# Side-chain swaps in a nanobody against a DUF86 protein

The target is a DUF86 domain-containing protein from Actinomycetota, possibly a single domain of it.

Target sequence: MTRDDQQRLLDILECVNDLAQISKLTLNDFLSNKIAQRAAERLLEIIGEAANSLGEEFKARHGGVEWRQLIALRHLLAHHYHRVDPQQIWIVITAQIPELVYSLGSDVR

Starting nanobody (VHH) sequence: QLQLVESGGGLVQAGGSMRLSCAASRNVFFFGPGWHRQAPGKQRELVAKIFFEGTDVADSVKGRFTISRDNTKNTVYLQMNSLKVEDTAVYYCAANGWIRDPTYWGQGTQVTVSS

Predicted complex (target, then binder):
Amino acid sequence: MTRDDQQRLLDILECVNDLAQISKLTLNDFLSNKIAQRAAERLLEIIGEAANSLGEEFKARHGGVEWRQLIALRHLLAHHYHRVDPQQIWIVITAQIPELVYSLGSDVR
Amino acid sequence: QLQLVESGGGLVQAGGSMRLSCAASRNVFFFGPGWHRQAPGKQRELVAKIFFEGTDVADSVKGRFTISRDNTKNTVYLQMNSLKVEDTAVYYCAANGWIRDPTYWGQGTQVTVSS
């Protein structure tokens, strides 16, 4: 794992930790909290950016991860006029991000 | 959790067309929906998958099959044109999060292409 890959993984982990704080809300609180919604969107965008910068050998070692989907997050979430369904964001941060962390395994230390 | 129900399968003449539908019990936008198939005596294979940006279609069906979705109906479609006998299989709707192995599967729908 290169030093660049290590830094990108740390960027992902930092975002995961921040998303974990947001996930302590209830769904109803999250749906009524636009600041938390915007924070979650930005954190997911950063994860996508970091995933885009990971090396091909790193991604091959973690072939169980759907990298194309993660990388696309940065494009999906970049629009300030585009409305993203906050219920879908909630599913991502509460269900799918923990699954990603588990799949990254020993490299997430 | 997430339930997937396929419809639209059946018998079709070679060269014909058919459209499969997959109804999801909730929005699948972030679940990476797609279609797999399993022919008799063969391993299950990916046919097509939708990503946030773009699609991926297996080489064996490229140019003949198109995957699409209607987010307002939580439905994913597979349009199959220029069907061949080799396309005969059980077609499964599937979905996953960030892990390539699908976590959710439909029951499958039989497609039979006669010569």
């Amino acid at each position: 794992m290169t030093r660049d890959d290590q830094q990108r993984l740390l960027d992902i982990l930092e975002c995961v930790n921040d998303l974990a704080q947001i996930s302590k809300l209830t769904l109803n609180d999250f749906l009524s909290n636009k600041i938390a919604q915007r924070a979650a969107e930005r954190l997911l965008e950063i994860i996508g950016e970091a995933a885009n910068s990971l090396g091909e050998e790193f991604k091959a070692r973690h072939g169980g991860v759907e990298w194309r989907q993660l990388i696309a997050l940065r494009h999906l979430l970049a629009h300030h006029y585009h409305r993203v369904d906050p219920q879908q964001i909630w599913i991502v941060i509460t269900a799918q991000i923990p699954e990603l962390v588990y799949s990254l395994g020993s490299d997430v230390r | 959790q997430l339930q997937l129900v396929e419809s639209g399968g059946g018998l079709v003449q070679a060269g014909g067309s058919m459209r499969l539908s997959c109804a999801a019990s909730r929005n699948v936008f972030f679940f990476g929906p797609g279609w797999h198939r399993q022919a008799p005596g063969k391993q299950r294979e990916l046919v097509a998958k939708i990503f946030f940006e773009g699609t991926d279609v297996a080489d064996s069906v490229k140019g003949r099959f198109t995957i699409s979705r209607d987010n307002t109906k939580n439905t994913v479609y597979l349009q199959m044109n220029s069907l061949k006998v080799e396309d005969t299989a059980v077609y499964y709707c599937a979905a996953n999060g960030w892990i390539r192995d699908p976590t959710y599967w439909g029951q499958g729908t039989q497609v039979t292409v006669s010569s």

The target's site is mostly helical. It combines nonpolar residues such as L70, L73, L76 and V92 with polar R68, Q69, Q96 and E99, and includes a loop from G63 to E66. Numbering is sequential along each chain and follows no antibody scheme.

All structures and outcomes here are computed, not measured, with each swap's effect inferred from a model's assessment of the interface. Each candidate is compared with the parent, the best design so far.

## Candidate 1: F to T at position 51

The binder's F51, in CDR2, rests against target E66, R68 and Q69. Would threonine here make a stronger or a weaker candidate?

Prediction: Weaker, it seems. No reliable bound arrangement emerges, and the swap is dropped. Threonine is smaller and more polar, so it probably covers this patch poorly.

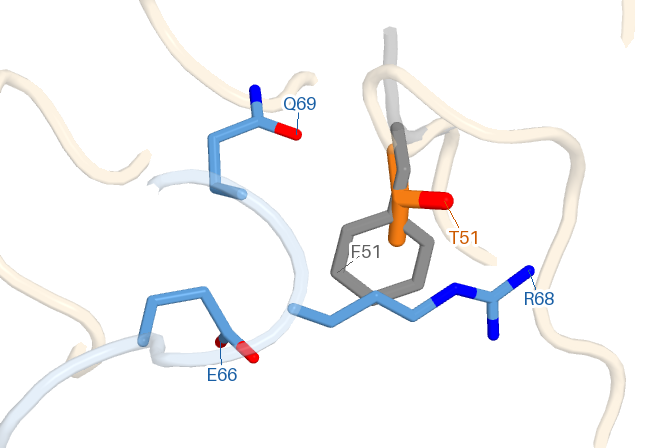
F to T at position 51, overlaid on the parent's pose, with the old side chain gray, the new one orange and target E66, R68 and Q69 blue. Each close-up shows one of several predicted models, with close polar atoms joined by dashes; the description keeps to bonds found in a majority of the models.

## Candidate 2: R to D at position 100

In CDR3, the binder's R100 hydrogen-bonds to the target backbone at G63, G64 and V65, lies against G64 and E66, and forms a salt bridge with E66. With aspartate here, would you call the binder stronger or weaker?

Prediction: Weaker. The model cannot place this candidate with confidence, and the parent stays. Aspartate likely lacks the reach for the loop, and its negative charge may repel target E66.

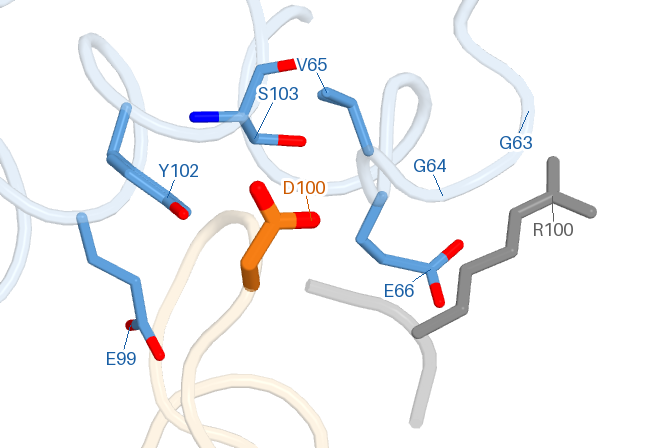
R to D at position 100, overlaid on the parent's pose, with target G63 to E66.

## Candidate 3: N to L at position 96

The binder's N96, in CDR3, only grazes target E66. Would leucine make the binder better?

Prediction: Probably not; it looks worse. The binding position is uncertain, and N96 is kept. So light a contact explains little, though a nonpolar group may be unwelcome beside a carboxylate.

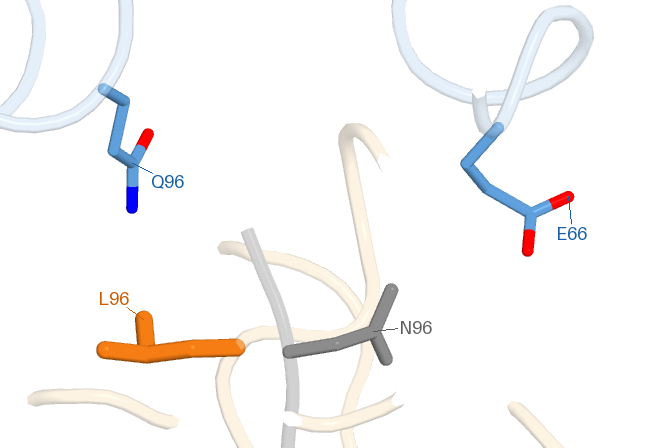
N to L at position 96, overlaid on the parent's pose, with target E66 and Q96.

## Candidate 4: R to L at position 100

The binder's R100 holds the target loop through hydrogen bonds and a charge pair with E66. Could leucine boost binding?

Prediction: No, it likely reduces binding. No dependable complex is found, and arginine stays. Leucine offers hydrocarbon bulk without charge or side-chain hydrogen bonds, which suggests that packing alone is insufficient here.

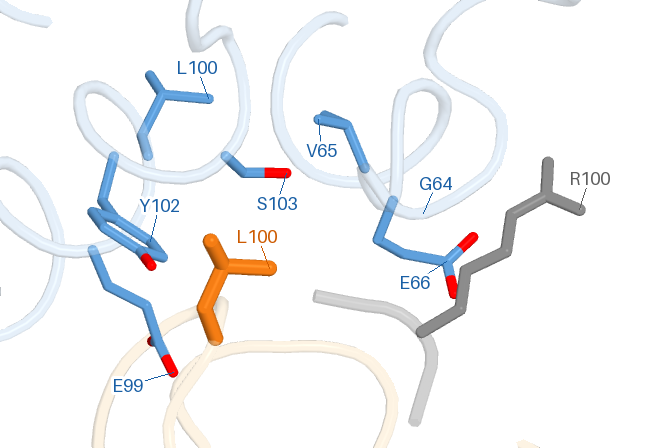
R to L at position 100, overlaid on the parent's pose, with target G64, V65, E66 and E99.

## Candidate 5: D to N at position 56

The binder's D56, in CDR2, makes only glancing contact with target R68. Can you tell whether asparagine improves affinity?

Prediction: No, expected affinity is steady. N56 brushes R68 just as lightly, while binder W98 gains contact with target I97. The negative charge seems to contribute little at this edge, and the swap is not adopted.

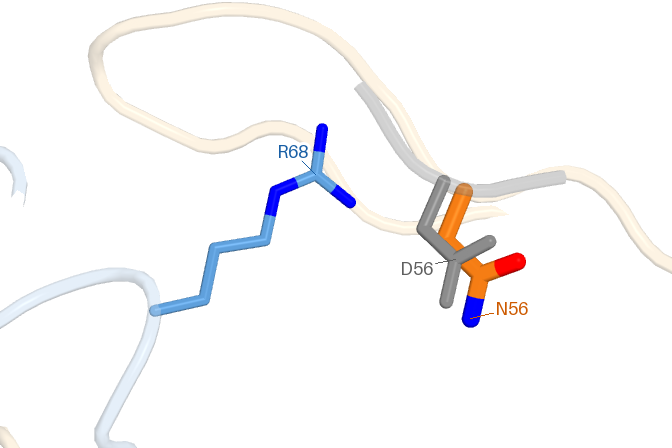
D to N at position 56, with target R68.

## Candidate 6: F to S at position 51

The ring of binder F51 lies against target E66, R68 and Q69. What's the verdict on serine?

Prediction: Unfavourable, with weaker modelled binding. The candidate has no convincing placement and is set aside. Even polar target residues have hydrocarbon stems, and tiny serine probably cannot cover them as the ring does.

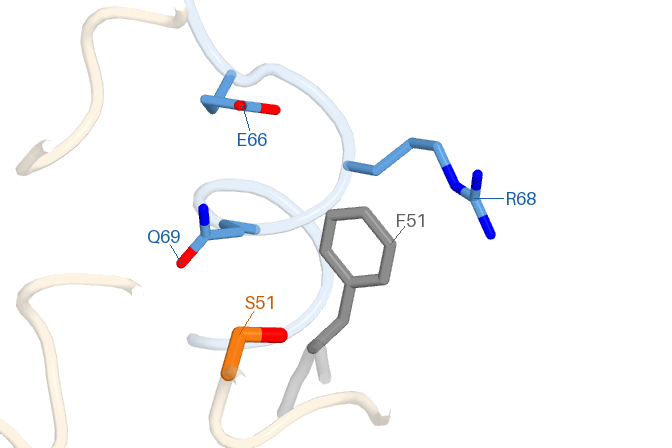
F to S at position 51, with target E66, R68 and Q69.

## Candidate 7: F to K at position 51

Binder F51 touches the target's acidic E66, basic R68 and neutral Q69. Would the lysine variant be a stronger or a weaker candidate?

Prediction: Weaker, it seems. Its contacts cannot be read reliably, and F51 remains. Lysine could in principle pair with target E66, but the cost of burying a charge near R68 may outweigh that.

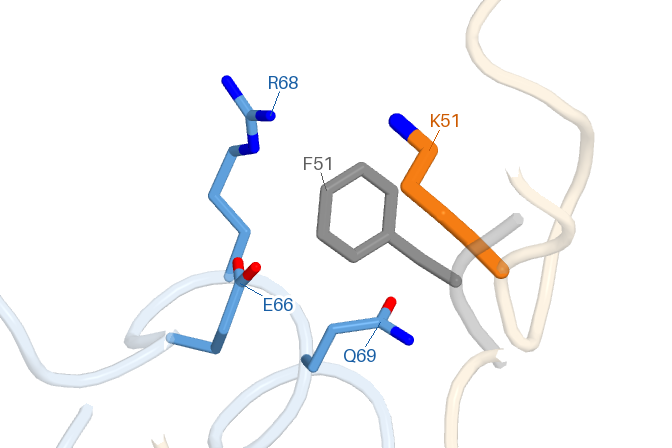
F to K at position 51, with target E66, R68 and Q69.

## Candidate 8: R to W at position 100

The binder's R100 runs along the target loop from G63 to E66. If tryptophan replaced it, would you call the result a stronger or weaker binder?

Prediction: Weaker. The modelled docking is doubtful, so the parent stands. Tryptophan is large and can donate a hydrogen bond, but apparently cannot replace arginine's flexible reach and positive tip.

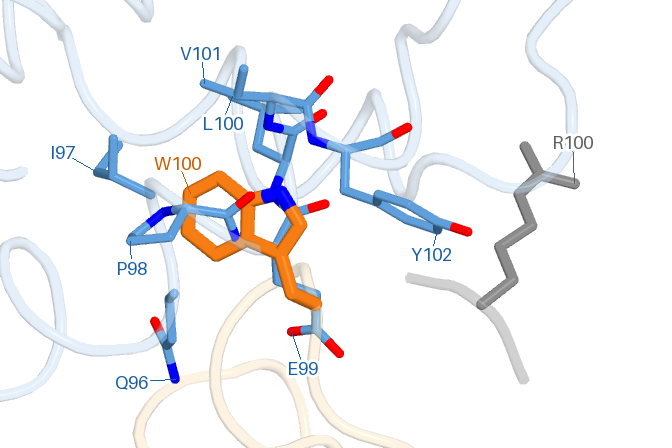
R to W at position 100, overlaid on the parent's pose, with target Q96 to Y102.

## Candidate 9: F to Q at position 30

In CDR1, binder F30 nestles among target L73, L76, Q88, I89 and V92, and its backbone hydrogen-bonds to Q96. Would glutamine make the binder better?

Prediction: Probably not; it looks worse. No trustworthy pose results, and F30 is retained. A polar amide is likely a poor substitute for a ring on this largely hydrophobic patch.

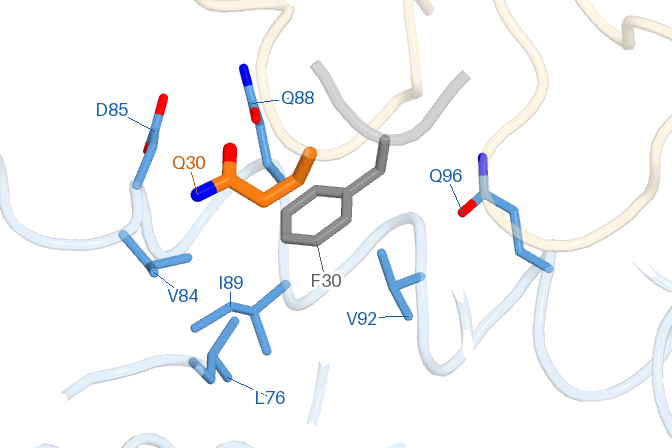
F to Q at position 30, with target L76, Q88, I89, V92 and Q96.

## Candidate 10: F to L at position 51

Binder F51 spans target E66, R68 and Q69. Could leucine boost binding?

Prediction: No, binding likely stays level. L51 keeps only the contact with Q69. A sizeable nonpolar side chain against that residue may be enough, aromatic or not. With no gain, the parent keeps F51.

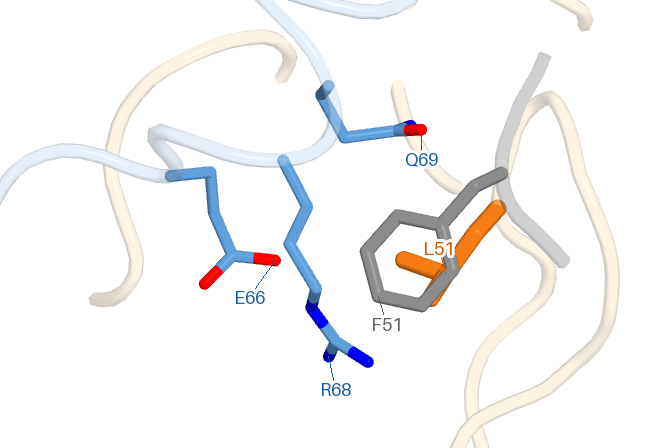
F to L at position 51, with target E66, R68 and Q69.

## Candidate 11: R to G at position 100

Binder R100 bonds to target G64 through its backbone, and to G63, V65 and E66 through its side chain. Can you tell whether glycine improves affinity?

Prediction: No, computed affinity drops. The complex is poorly defined, and the swap is discarded. Glycine removes every side-chain interaction and may also loosen CDR3.

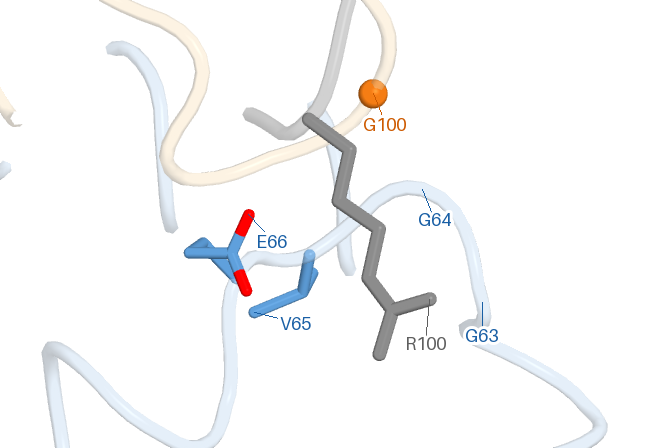
R to G at position 100, overlaid on the parent's pose, with target G63 to E66.

## Candidate 12: W to S at position 98

The binder's W98, in CDR3, presses against target Q69, L70, L73, V92 and Q96, and shares a backbone hydrogen bond with E66. What's the verdict on serine?

Prediction: Unfavourable, with weaker binding expected. The model settles on no clear pose, and the parent is unchanged. Serine would probably leave this partly hydrophobic pocket unfilled.

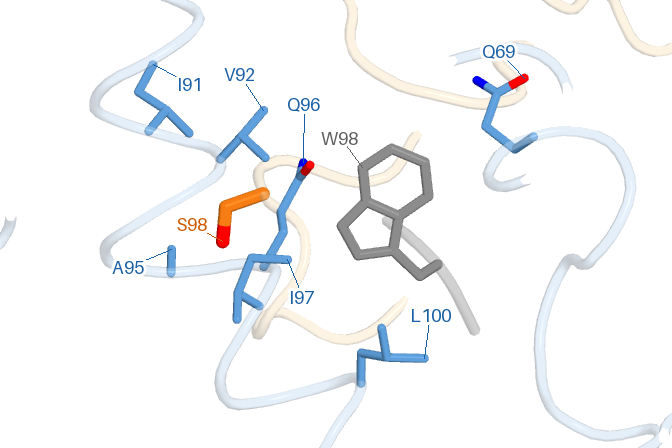
W to S at position 98, overlaid on the parent's pose, with target Q69, V92, Q96 and L100.

## Candidate 13: G to K at position 97

Binder G97, in CDR3, skims target E66, Q96 and E99. Would the lysine variant be a stronger or a weaker candidate?

Prediction: Weaker, it seems. Its placement is unreliable, and glycine stays. Despite the nearby acids, a long side chain may not fit, or the binder's loop may need glycine's backbone freedom.

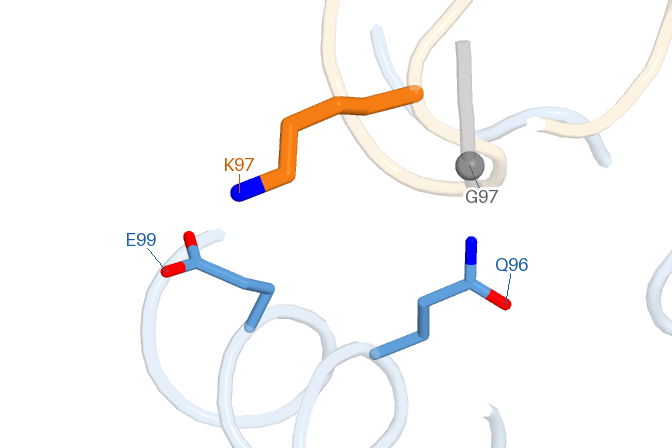
G to K at position 97, with target Q96 and E99.

## Candidate 14: G to S at position 32

Binder G32, in CDR1, scarcely reaches target Q69. With serine here, would you call the binder stronger or weaker?

Prediction: Stronger, by a large margin. S32 rests against Q69 and hydrogen-bonds to it, while binder W98 gains contact with target I97. The small hydroxyl plausibly fills a gap beside the glutamine amide, and replacing glycine may steady CDR1. This candidate becomes the parent.

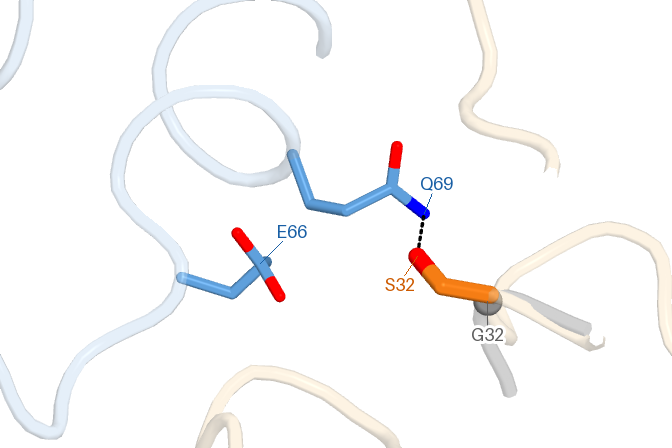
G to S at position 32, with target E66 and Q69.

## Candidate 15: G to L at position 97

In the new parent, binder G97 lightly brushes target E66 and Q96. Would leucine make the binder better?

Prediction: Probably not; it looks far worse. L97 leans on target Q96, and binder F30 gains a backbone hydrogen bond to Q69. However, binder N27 and F31 lose their packing against target Q88 and I91 respectively, and binder S32 loses its bond to Q69. Added bulk seems to shift the neighbouring CDR1, so G97 is kept.

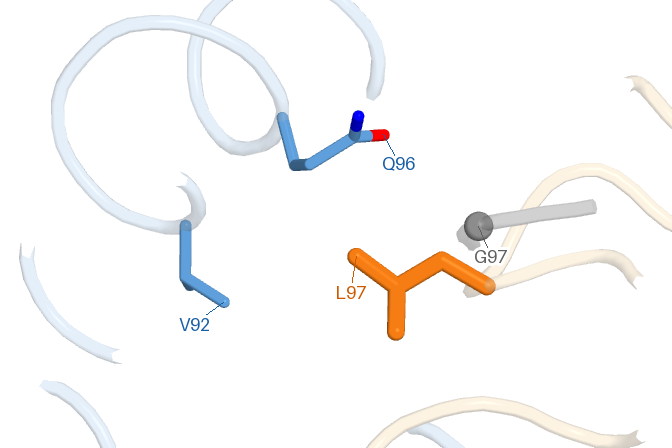
G to L at position 97, with target V92 and Q96.

## Candidate 16: W to F at position 98

Binder W98 now contacts target L70, L73, V92, Q96, I97 and L100, with a hydrogen bond to Q96 and a backbone bond to E66. Could phenylalanine boost binding?

Prediction: Yes, it likely boosts binding. F98 keeps the packing and the backbone bond and adds contact with Q69, but gives up the hydrogen bond to Q96. Elsewhere, binder F31 meets target Q96, binder T103 hydrogen-bonds to target E99, and binder S32 loses its bond to Q69.

The smaller ring may seat more comfortably in the pocket, and the serine's hydrogen bond appears dispensable. This candidate, carrying S32 and F98, becomes the parent.

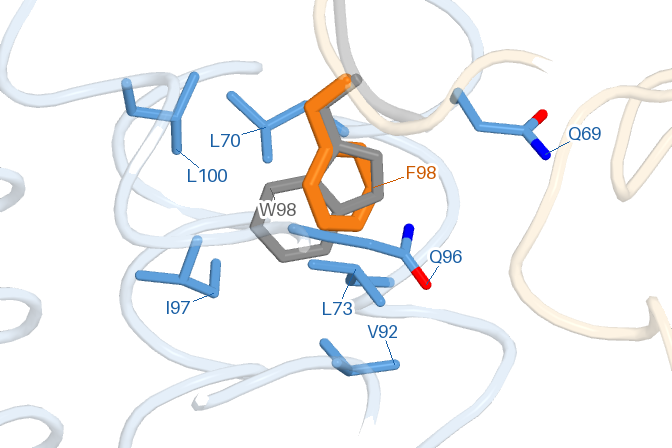
W to F at position 98, with target Q69, L70, L73, V92, Q96, I97 and L100.

## Candidate 17: F to L at position 98

Binder F98 sits among target Q69, L70, L73, V92, Q96, I97 and L100, its backbone bonded to E66. Can you tell whether leucine improves affinity?

Prediction: No, modelled affinity is steady. L98 keeps the backbone bond but packs against only Q69, L70 and Q96. Binder F31 and T103 lose their links to target Q96 and E99, while binder N27 gains a backbone hydrogen bond to target Q88. The contacts do not fully explain the tie, though leucine may supply enough nonpolar bulk. F98 stays.

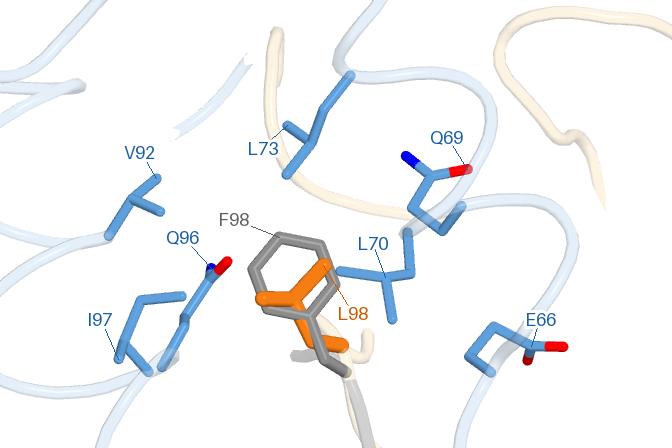
F to L at position 98, with target E66, Q69, L70, L73 and Q96.

## Candidate 18: T to Q at position 55

Binder T55, in CDR2, has only marginal contact with target R68. What's the verdict on glutamine?

Prediction: Neutral, with computed binding about unchanged. Q55 still only grazes R68, so its extra length seems to add nothing. Binder T103 loses its bond to target E99 at no evident cost. The parent is retained.

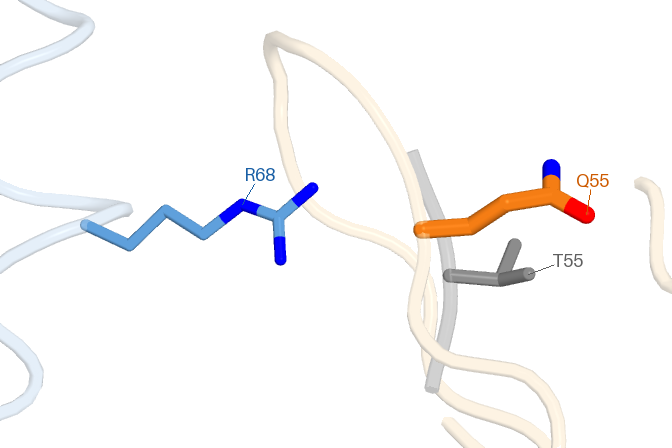
T to Q at position 55, with target R68.

## Candidate 19: F to D at position 51

Binder F51 still covers target E66, R68 and Q69. Would the aspartate variant be a stronger or a weaker candidate?

Prediction: Weaker, it seems. D51 forms a salt bridge with R68 and touches Q69, and binder F29 reaches target V84. Yet binder F31 and F52 lose their backbone hydrogen bonds to Q69, and binder R26 leaves target I91. The new charge pair probably cannot repay those losses and the missing nonpolar cover, so F51 stays.

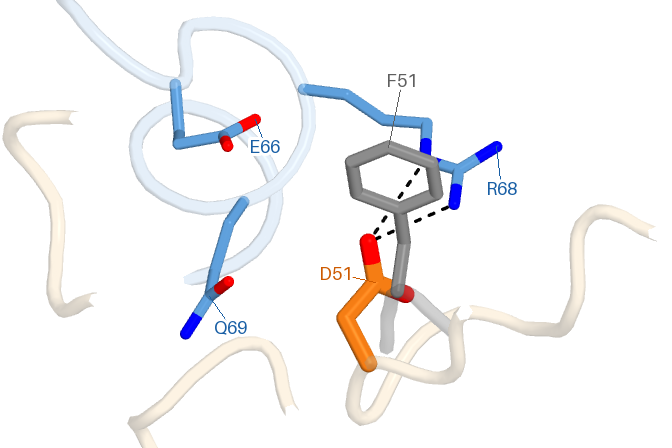
F to D at position 51, with target E66, R68 and Q69.

## The resulting design

The best design is candidate 16, which combines G to S at position 32 with W to F at position 98. It is predicted to bind far better than the starting nanobody, with moderate confidence in the modelled interface.

Final sequence: QLQLVESGGGLVQAGGSMRLSCAASRNVFFFSPGWHRQAPGKQRELVAKIFFEGTDVADSVKGRFTISRDNTKNTVYLQMNSLKVEDTAVYYCAANGFIRDPTYWGQGTQVTVSS

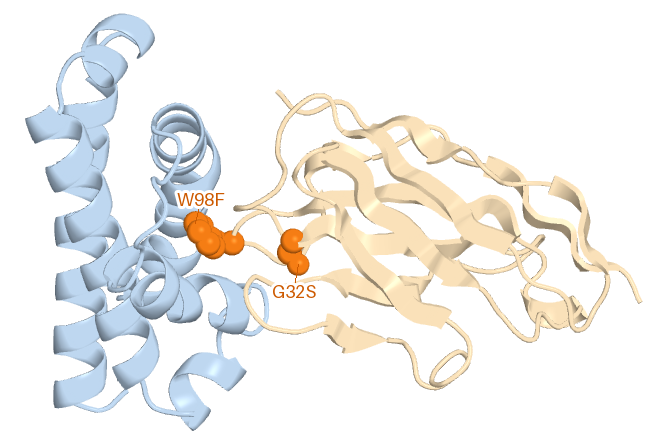
The whole final complex, with the target pale blue, the binder pale orange and the side chains that differ from the start as orange spheres.

## What this target wants from a binder

The predictions favour hydrophobic anchors at binder positions 30 and 98, facing the target surface around L73 and V92. Phenylalanine suits both. At 98 it outperforms tryptophan, and leucine does about as well. Binder position 51 also prefers nonpolar bulk, either phenylalanine or leucine, against target Q69.

Around these anchors, the predictions favour arginine at binder position 100 for the target's G63 to E66 loop, serine at 32 near target Q69, asparagine at 96 and glycine at 97. The swaps tried at binder positions 55 and 56 make little difference.

The predictions argue against polar or charged replacements at binder positions 30, 51 and 98, bulk at 97, leucine at 96, and giving up arginine at 100. They also caution against judging a swap by one bond, since a candidate can gain a salt bridge and fare worse, or lose a hydrogen bond and fare better.